The starting design was an 82-residue minibinder that laid its fourth strand along a strand of its target, D-tyrosyl-tRNA(Tyr) deacylase from Bifidobacterium, with its first helix resting on the neighbouring surface. All structures and binding outcomes here were computed, not measured.

Target sequence: MRVLMQRVREAAVSVLNELNGIDPTFEQRYMGPGLVLTVEAEPGDDEREAGRMAHRILTMRCFDGPNGRLSASIQDIDGEIMSIPQPLTGVERPATGRPRLTSRDTDADHALIMWIRLNEALRSGGIPVYEGRYGAHMQIGMVADGPMHLTLASDRRAQ

Starting design: MSLKPMHEIVHKEAQKFLEKYKDKDYAEEKVELNVVVDGEPYIVTLIFHKGPDYLVVEAVDTKPDGTKKAYTFYQSLPPKHN

Structure prediction before any mutation:
Amino acid sequence: MRVLMQRVREAAVSVLNELNGIDPTFEQRYMGPGLVLTVEAEPGDDEREAGRMAHRILTMRCFDGPNGRLSASIQDIDGEIMSIPQPLTGVERPATGRPRLTSRDTDADHALIMWIRLNEALRSGGIPVYEGRYGAHMQIGMVADGPMHLTLASDRRAQ
Amino acid sequence: MSLKPMHEIVHKEAQKFLEKYKDKDYAEEKVELNVVVDGEPYIVTLIFHKGPDYLVVEAVDTKPDGTKKAYTFYQSLPPKHN
Repeated sequence: MRVLMQRVREAAVSVLNELNGIDPTFEQRYMGPGLVLTVEAEPGDDEREAGRMAHRILTMRCFDGPNGRLSASIQDIDGEIMSIPQPLTGVERPATGRPRLTSRDTDADHALIMWIRLNEALRSGGIPVYEGRYGAHMQIGMVADGPMHLTLASDRRAQ
Repeated sequence: MSLKPMHEIVHKEAQKFLEKYKDKDYAEEKVELNVVVDGEPYIVTLIFHKGPDYLVVEAVDTKPDGTKKAYTFYQSLPPKHN
């Protein structure tokens, strides 16, 4: 599982119809300080991996706190999460070159399930999670905090 | 300004931009607006970056005192029909 994590002061998500208008079947969602997650499932992801990824996200000290810079977790600040499913291409970063777009997981049912499992695990840590819509065209708005962004990836070397 | 009114502004301007460039794979355009939101005037600058299946909008509002706030918007686009 790969997760792009972006620190924000505010975020929003809307679903778009085929004419790029707001889809009225999806209530637009707005959140305050927290994280926007762009979640890419990988082949071989399972519920344990979703749980480990959620724990890393919940406990990471990527916020400023009373004890200084980068001293607080999202739990410490009572932050919020916006979780965006990205079933699309991953980016390859060759040692010497430009990023390349690649496909990671082509099983849409598996990708949806892993995204849901991640969100469930994040919520069990006491954090509100605002979901996008899987397979939808979306407009996502952010006010960056910092900026600060990080890609988290599962360790699969033992496989 | 707060993200909600900015989101609404960006959505409206994005529809105009996408209609204008619907037959192009790549396009860029800068738009400047004078708006009033909740009784307060702003200058809003939008920079549109379009590819075949995405739109990125960089937005900045400027208050009369010169204070600025920056926003980023991402939008997926449906693929063209052959």

Binder Thr72, Tyr74 and Ser76 formed backbone hydrogen bonds with target Met142, Ile140 and Met138, respectively, and binder Lys69 made a salt bridge with target Glu10. From the helix, Leu3 packed beside the paired strands, and His7 hydrogen-bonded to target Ser14, Tyr30 and Gln139. Each trial changed the baseline, meaning the best binder so far.

## Trial 1: Thr72Tyr

Thr72Tyr enlarged a strand residue whose backbone paired with target Met142. The change appeared to leave predicted affinity far lower, and was dropped. No reliable pose emerged, but a bulky ring may have disturbed the strand pairing.

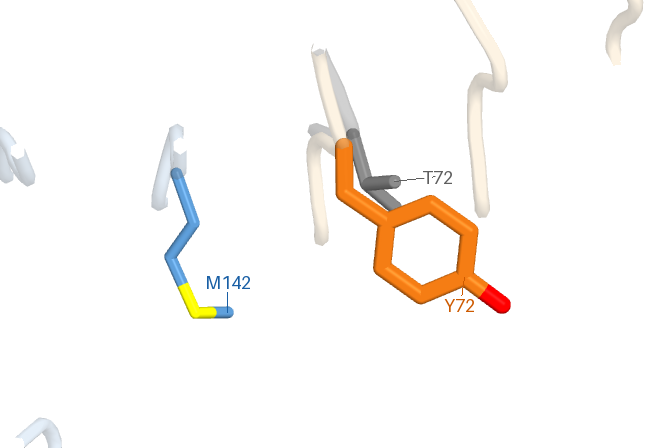
Thr72Tyr beside target Met142, with the old side chain gray, the new one orange and target residues blue. Throughout, dashed lines are the polar contacts of just the one model drawn; the text counts only contacts that most of the models share.

## Trial 2: Phe73Tyr and Pro78Tyr

Phe73Tyr added a hydroxyl to a strand residue lying on target Gly141, while Pro78Tyr replaced a loop residue against target His137. This binder underperformed the baseline in predicted binding and was set aside. Its placement was uncertain; burying a hydroxyl or losing proline's rigidity could each have been costly.

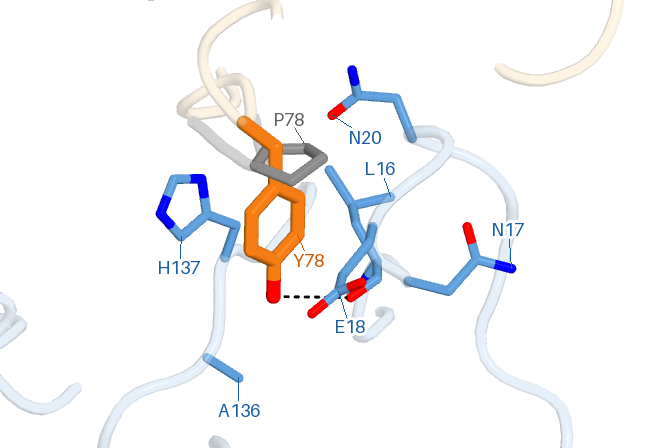
Pro78Tyr near target Leu16, Asn20 and His137.

## Trial 3: Leu3Lys and Thr72Leu

Leu3Lys put a charge where the helix packed against target Glu10, Ala11, Ala12 and Gly141, and Thr72Leu altered the backbone partner of target Met142. The prediction amounted to a large setback, and neither was kept. The model found no convincing pose. Lysine plausibly suited this largely nonpolar patch poorly, though it was not tested alone.

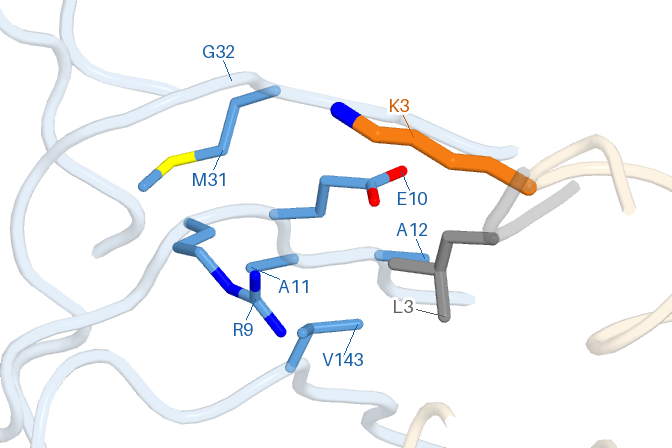
Leu3Lys, overlaid on the earlier design's pose, near target Glu10, Ala11 and Ala12.

## Trial 4: Gln75Ser and Ser76Met

Gln75Ser shortened a strand residue that touched target Leu16 and hydrogen-bonded to target Gln139; Ser76Met replaced one bonded to target His137 and Met138. The variant showed essentially unchanged predicted binding, so the baseline stayed.

Ser75 only packed against target Gln139, and Met76 made a backbone hydrogen bond to target His137 but lost the pairing with Met138. New packing between binder Tyr74 and target Ile140 may have offset the losses.

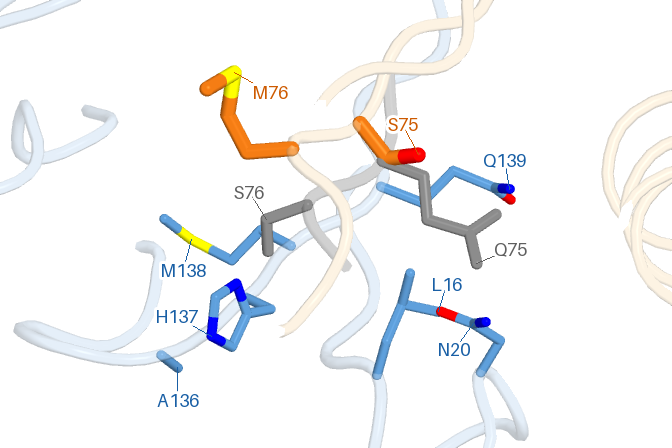
Gln75Ser and Ser76Met beside target His137, Met138 and Gln139.

## Trial 5: Thr72Leu

Thr72Leu was now tried alone, opposite target Met142. It seemed to lower predicted affinity and was discarded. Again no dependable pose emerged. Threonine branches at its beta carbon, which favors strand geometry, and losing that branch could explain both the leucine and tyrosine results. The steeper fall in trial 3 suggested that Lys3 had done additional harm.

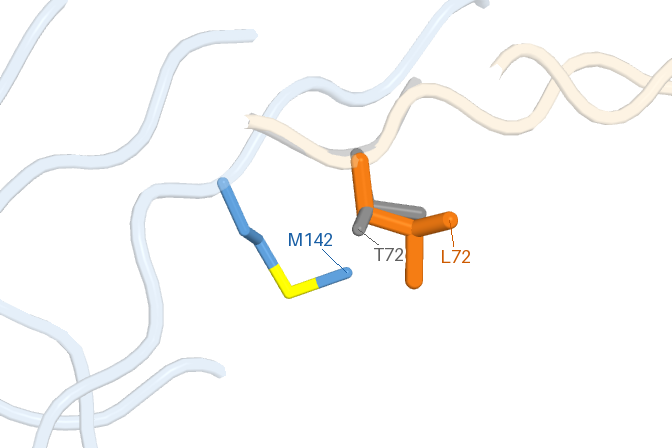
Thr72Leu opposite target Met142.

## Trial 6: Leu3Pro

Leu3Pro changed the helix residue that covered target Ala11, Ala12 and Gly141 and made a backbone hydrogen bond to target Glu10. This binder fell far short of the baseline in modelled binding and was not kept. It could not be placed reliably. Proline lacks both an amide hydrogen and leucine's reach, so the bond and the packing may both have suffered.

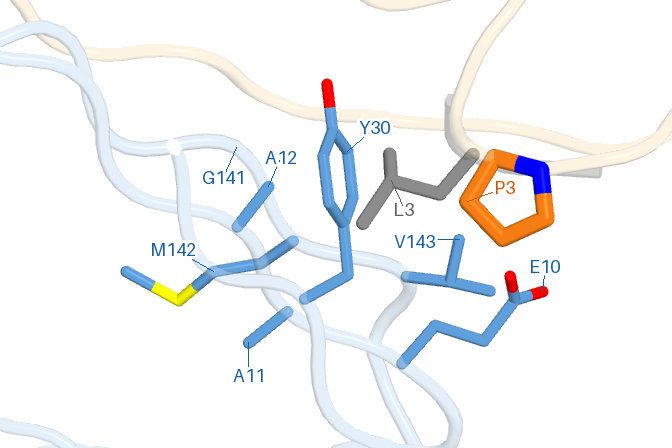
Leu3Pro, overlaid on the earlier design's pose, near target Glu10, Ala12 and Gly141.

## Trial 7: Leu3Ile

Leu3Ile moved the side chain's branch point within the same patch of target Glu10, Ala11, Ala12 and Gly141. The computed verdict was a large improvement, and this became the baseline.

Ile3 kept leucine's contacts and also reached target Met142. Binder Tyr74 gained packing against target Ile140, while binder Ser76 lost its backbone bond to target Met138. Isoleucine's shape probably fitted more snugly in this particular design.

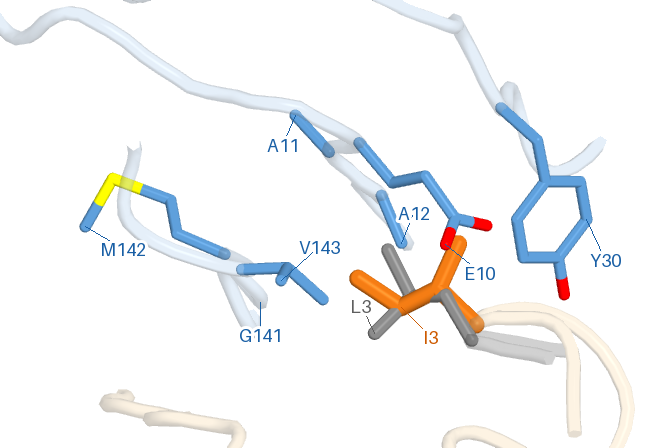
Leu3Ile among target Glu10, Ala11, Ala12, Gly141 and Met142.

## Trial 8: Lys4Gly and Phe73Met

Lys4Gly removed a helix side chain resting on target Tyr30, and Phe73Met replaced the ring over target Gly141. The variant showed reduced predicted binding and was dropped.

Gly4 scarcely reached target Tyr30, while Met73 still covered target Gly141. Binder His7 traded its bond to target Tyr30 for contacts with target Val13 and Gln139, and binder Tyr74 lost its packing on target Ile140. A helix loosened by glycine or the missing flat ring could have been responsible.

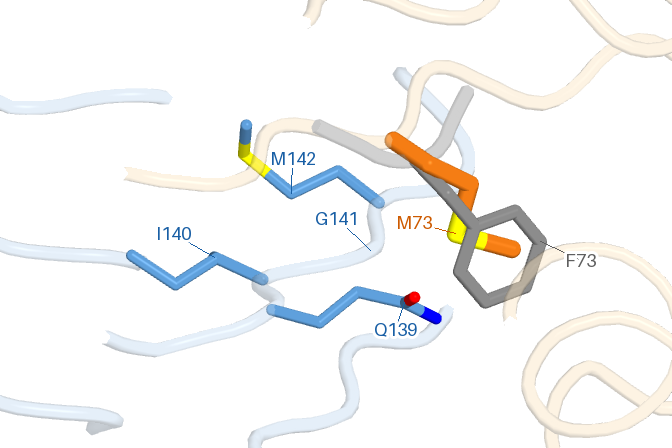
Phe73Met near target Ile140, Gly141 and Met142.

## Trial 9: His11Trp

His11Trp enlarged a helix residue lying against Gly21 and Ile22 in a target loop. Predicted affinity came out lower, and the baseline stood. Trp11 additionally touched target Leu16 and Asn20, but binder Leu18 lost its contact with that asparagine. The larger ring may have crowded the loop, so touching more residues need not mean fitting better.

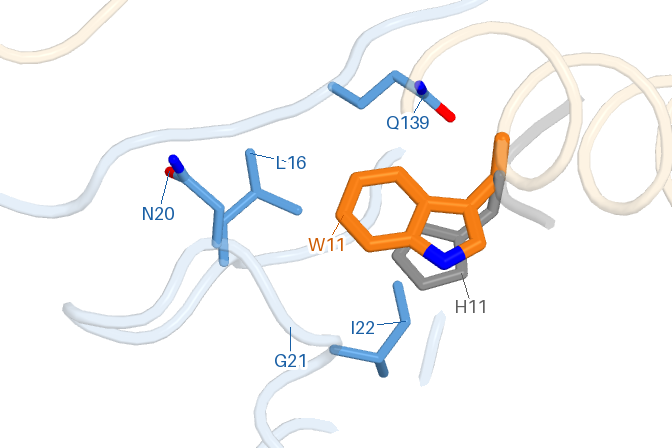
His11Trp against target Leu16, Asn20, Gly21 and Ile22.

## Trial 10: Val10Leu

Val10Leu lengthened a helix residue that only grazed target Gln139. The resulting binder trailed the baseline in predicted binding and was set aside. Leu10 made the same marginal contact, so the interface contacts did not explain the loss.

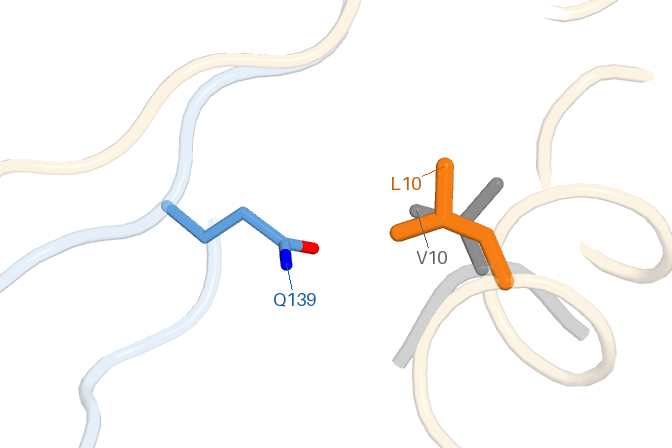
Val10Leu near target Gln139.

## Trial 11: Leu77Val

Leu77Val shortened a loop residue just past the pairing strand, in faint contact with target Asn20 and His137. The result was a large predicted improvement, and Val77 joined Ile3 in the baseline.

Val77 brushed target Gln86 and Pro87 instead. Binder His7 gained packing on target Val13 and Gln139 and a backbone bond to the latter, while its earlier bonds to target Tyr30 and Gln139 disappeared, as did the bond from binder Gln75. Valine's own contacts hardly explained the gain; the binder may have settled differently.

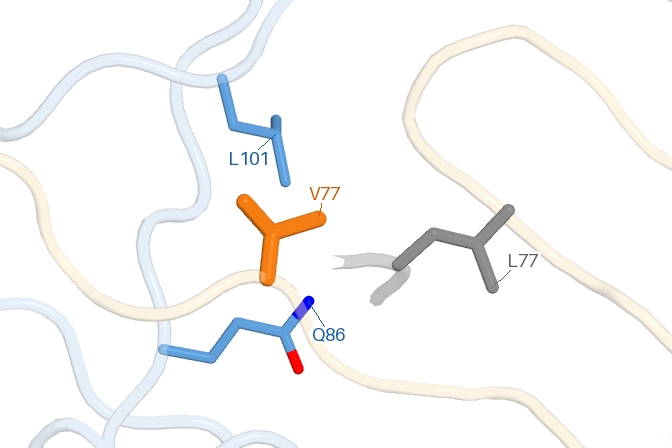
Leu77Val near target Gln86 and Leu101, with the old binder overlaid on the new pose.

## Trial 12: Tyr54Met and Gln75Ile

Tyr54Met changed a third-strand residue with no persistent target contact, and Gln75Ile replaced one that now leaned on target Leu16. The variant showed improved predicted binding, and both changes entered the baseline.

Met54 still made no lasting contact, while Ile75 packed against target Gln139. Binder Ser76 gained a hydrogen bond to target His137, although losses included a salt bridge from binder Asp25 to target Arg98. Beta-branched isoleucine may have steadied the strand, but neither change was isolated.

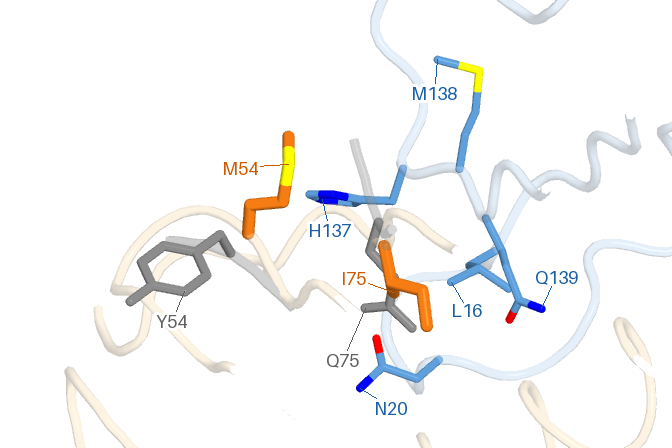
Gln75Ile and Tyr54Met, with target Leu16, His137 and Gln139.

## Trial 13: Gln15Leu

Gln15Leu replaced a helix residue that lay against target Asn20 and hydrogen-bonded to its backbone. It appeared to leave predicted affinity about where it was, and was not adopted. Leu15 kept the packing without the bond, suggesting that the bond contributed little.

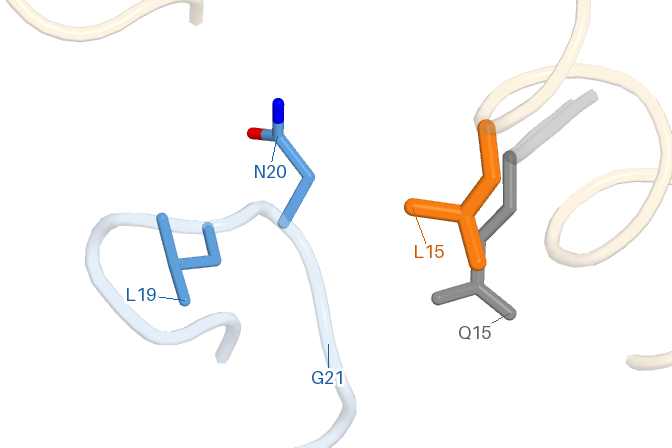
Gln15Leu beside target Leu19, Asn20 and Gly21.

## Trial 14: Glu8Gln and Ile75Glu

Glu8Gln neutralized a helix residue skimming target Tyr30, while Ile75Glu charged the position against target Gln139. This binder did worse than the baseline in modelled binding and was dropped.

Gln8 had no stable contact, and Glu75 touched target Leu16 and hydrogen-bonded to target His137. Binder Ser76 lost its own bond to that histidine, and binder His7 shifted its contacts from target Gln139 toward Ser14 and Tyr30. Glutamate's weak strand preference may have mattered, though either change could have contributed.

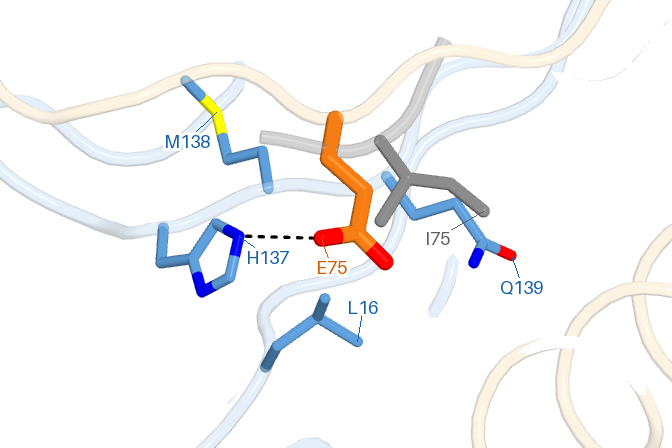
Ile75Glu near target Leu16, His137 and Gln139.

## Trial 15: Tyr71Ile and Ile75Leu

Tyr71Ile and Ile75Leu changed strand residues resting on target Val143 and Gln139, respectively. Together they were a predicted setback, and the baseline remained. Both contacts survived, and Leu75 also reached target Leu16, so the contacts gave no clear cause. Losing the ring at 71 or the beta branch at 75 may have mattered.

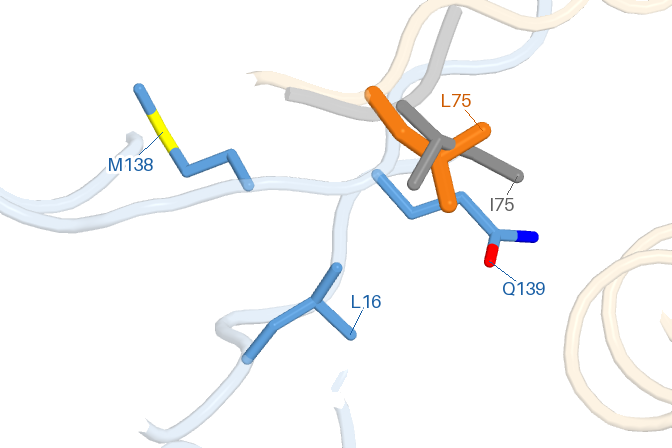
Ile75Leu near target Leu16, Met138 and Gln139.

## Trial 16: Ile3Leu

Ile3Leu restored the starting residue where isoleucine touched target Glu10, Ala11, Ala12, Gly141 and Met142. The variant showed about the same predicted binding, so Ile3 stayed. Leu3 lost touch with target Met142, as binder His7 did with target Val13. Set against trial 7, this suggested that isoleucine's advantage depended on the rest of the design.

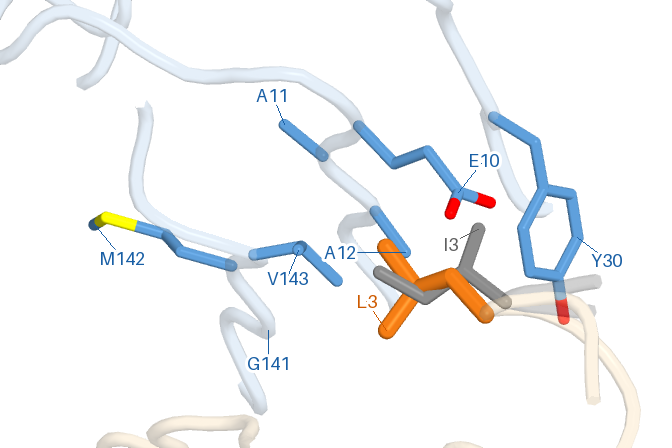
Ile3Leu among target Ala11, Ala12, Gly141 and Met142.

## Trial 17: Ser76Ala

Ser76Ala removed the hydroxyl from a strand residue hydrogen-bonded to target His137 and Met138. Predicted affinity seemed to hold steady, and the baseline kept serine. Ala76 packed against target His137 and retained the backbone pairing with Met138, so the hydroxyl was probably dispensable.

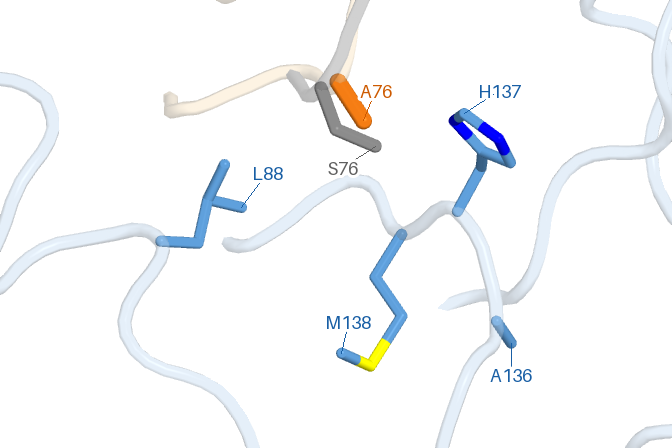
Ser76Ala beside target His137 and Met138.

## What the predictions favor

The best design carried Leu3Ile, Tyr54Met, Gln75Ile and Leu77Val. It ranked far above the start in predicted binding, with a confidently modelled interface.

Final design: MSIKPMHEIVHKEAQKFLEKYKDKDYAEEKVELNVVVDGEPYIVTLIFHKGPDMLVVEAVDTKPDGTKKAYTFYISVPPKHN

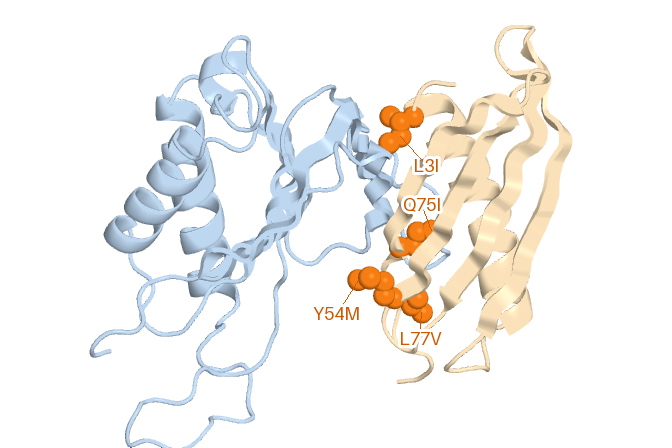
The final complex, with the target pale blue, the binder pale orange and side chains differing from the start as orange spheres.

The predictions favor a binder strand whose positions 72, 74 and 76 pair with the backbone of target Met142, Ile140 and Met138. Threonine is preferred at 72, while serine or alanine serves at 76. The best design also has Lys69 beside target Glu10, aromatic rings at 71 and 73, and isoleucine at 75, though none was tested alone. Just past the strand, valine is strongly favored over leucine at 77.

On the helix, position 3 needs a branched hydrophobic side chain over target Ala11, Ala12 and Gly141. Binder His7 links target Ser14 and Gln139, and binder His11 meets the loop around target Gly21. The predictions argue against proline and probably lysine at 3, leucine at 10, tryptophan at 11, and leucine or tyrosine at 72.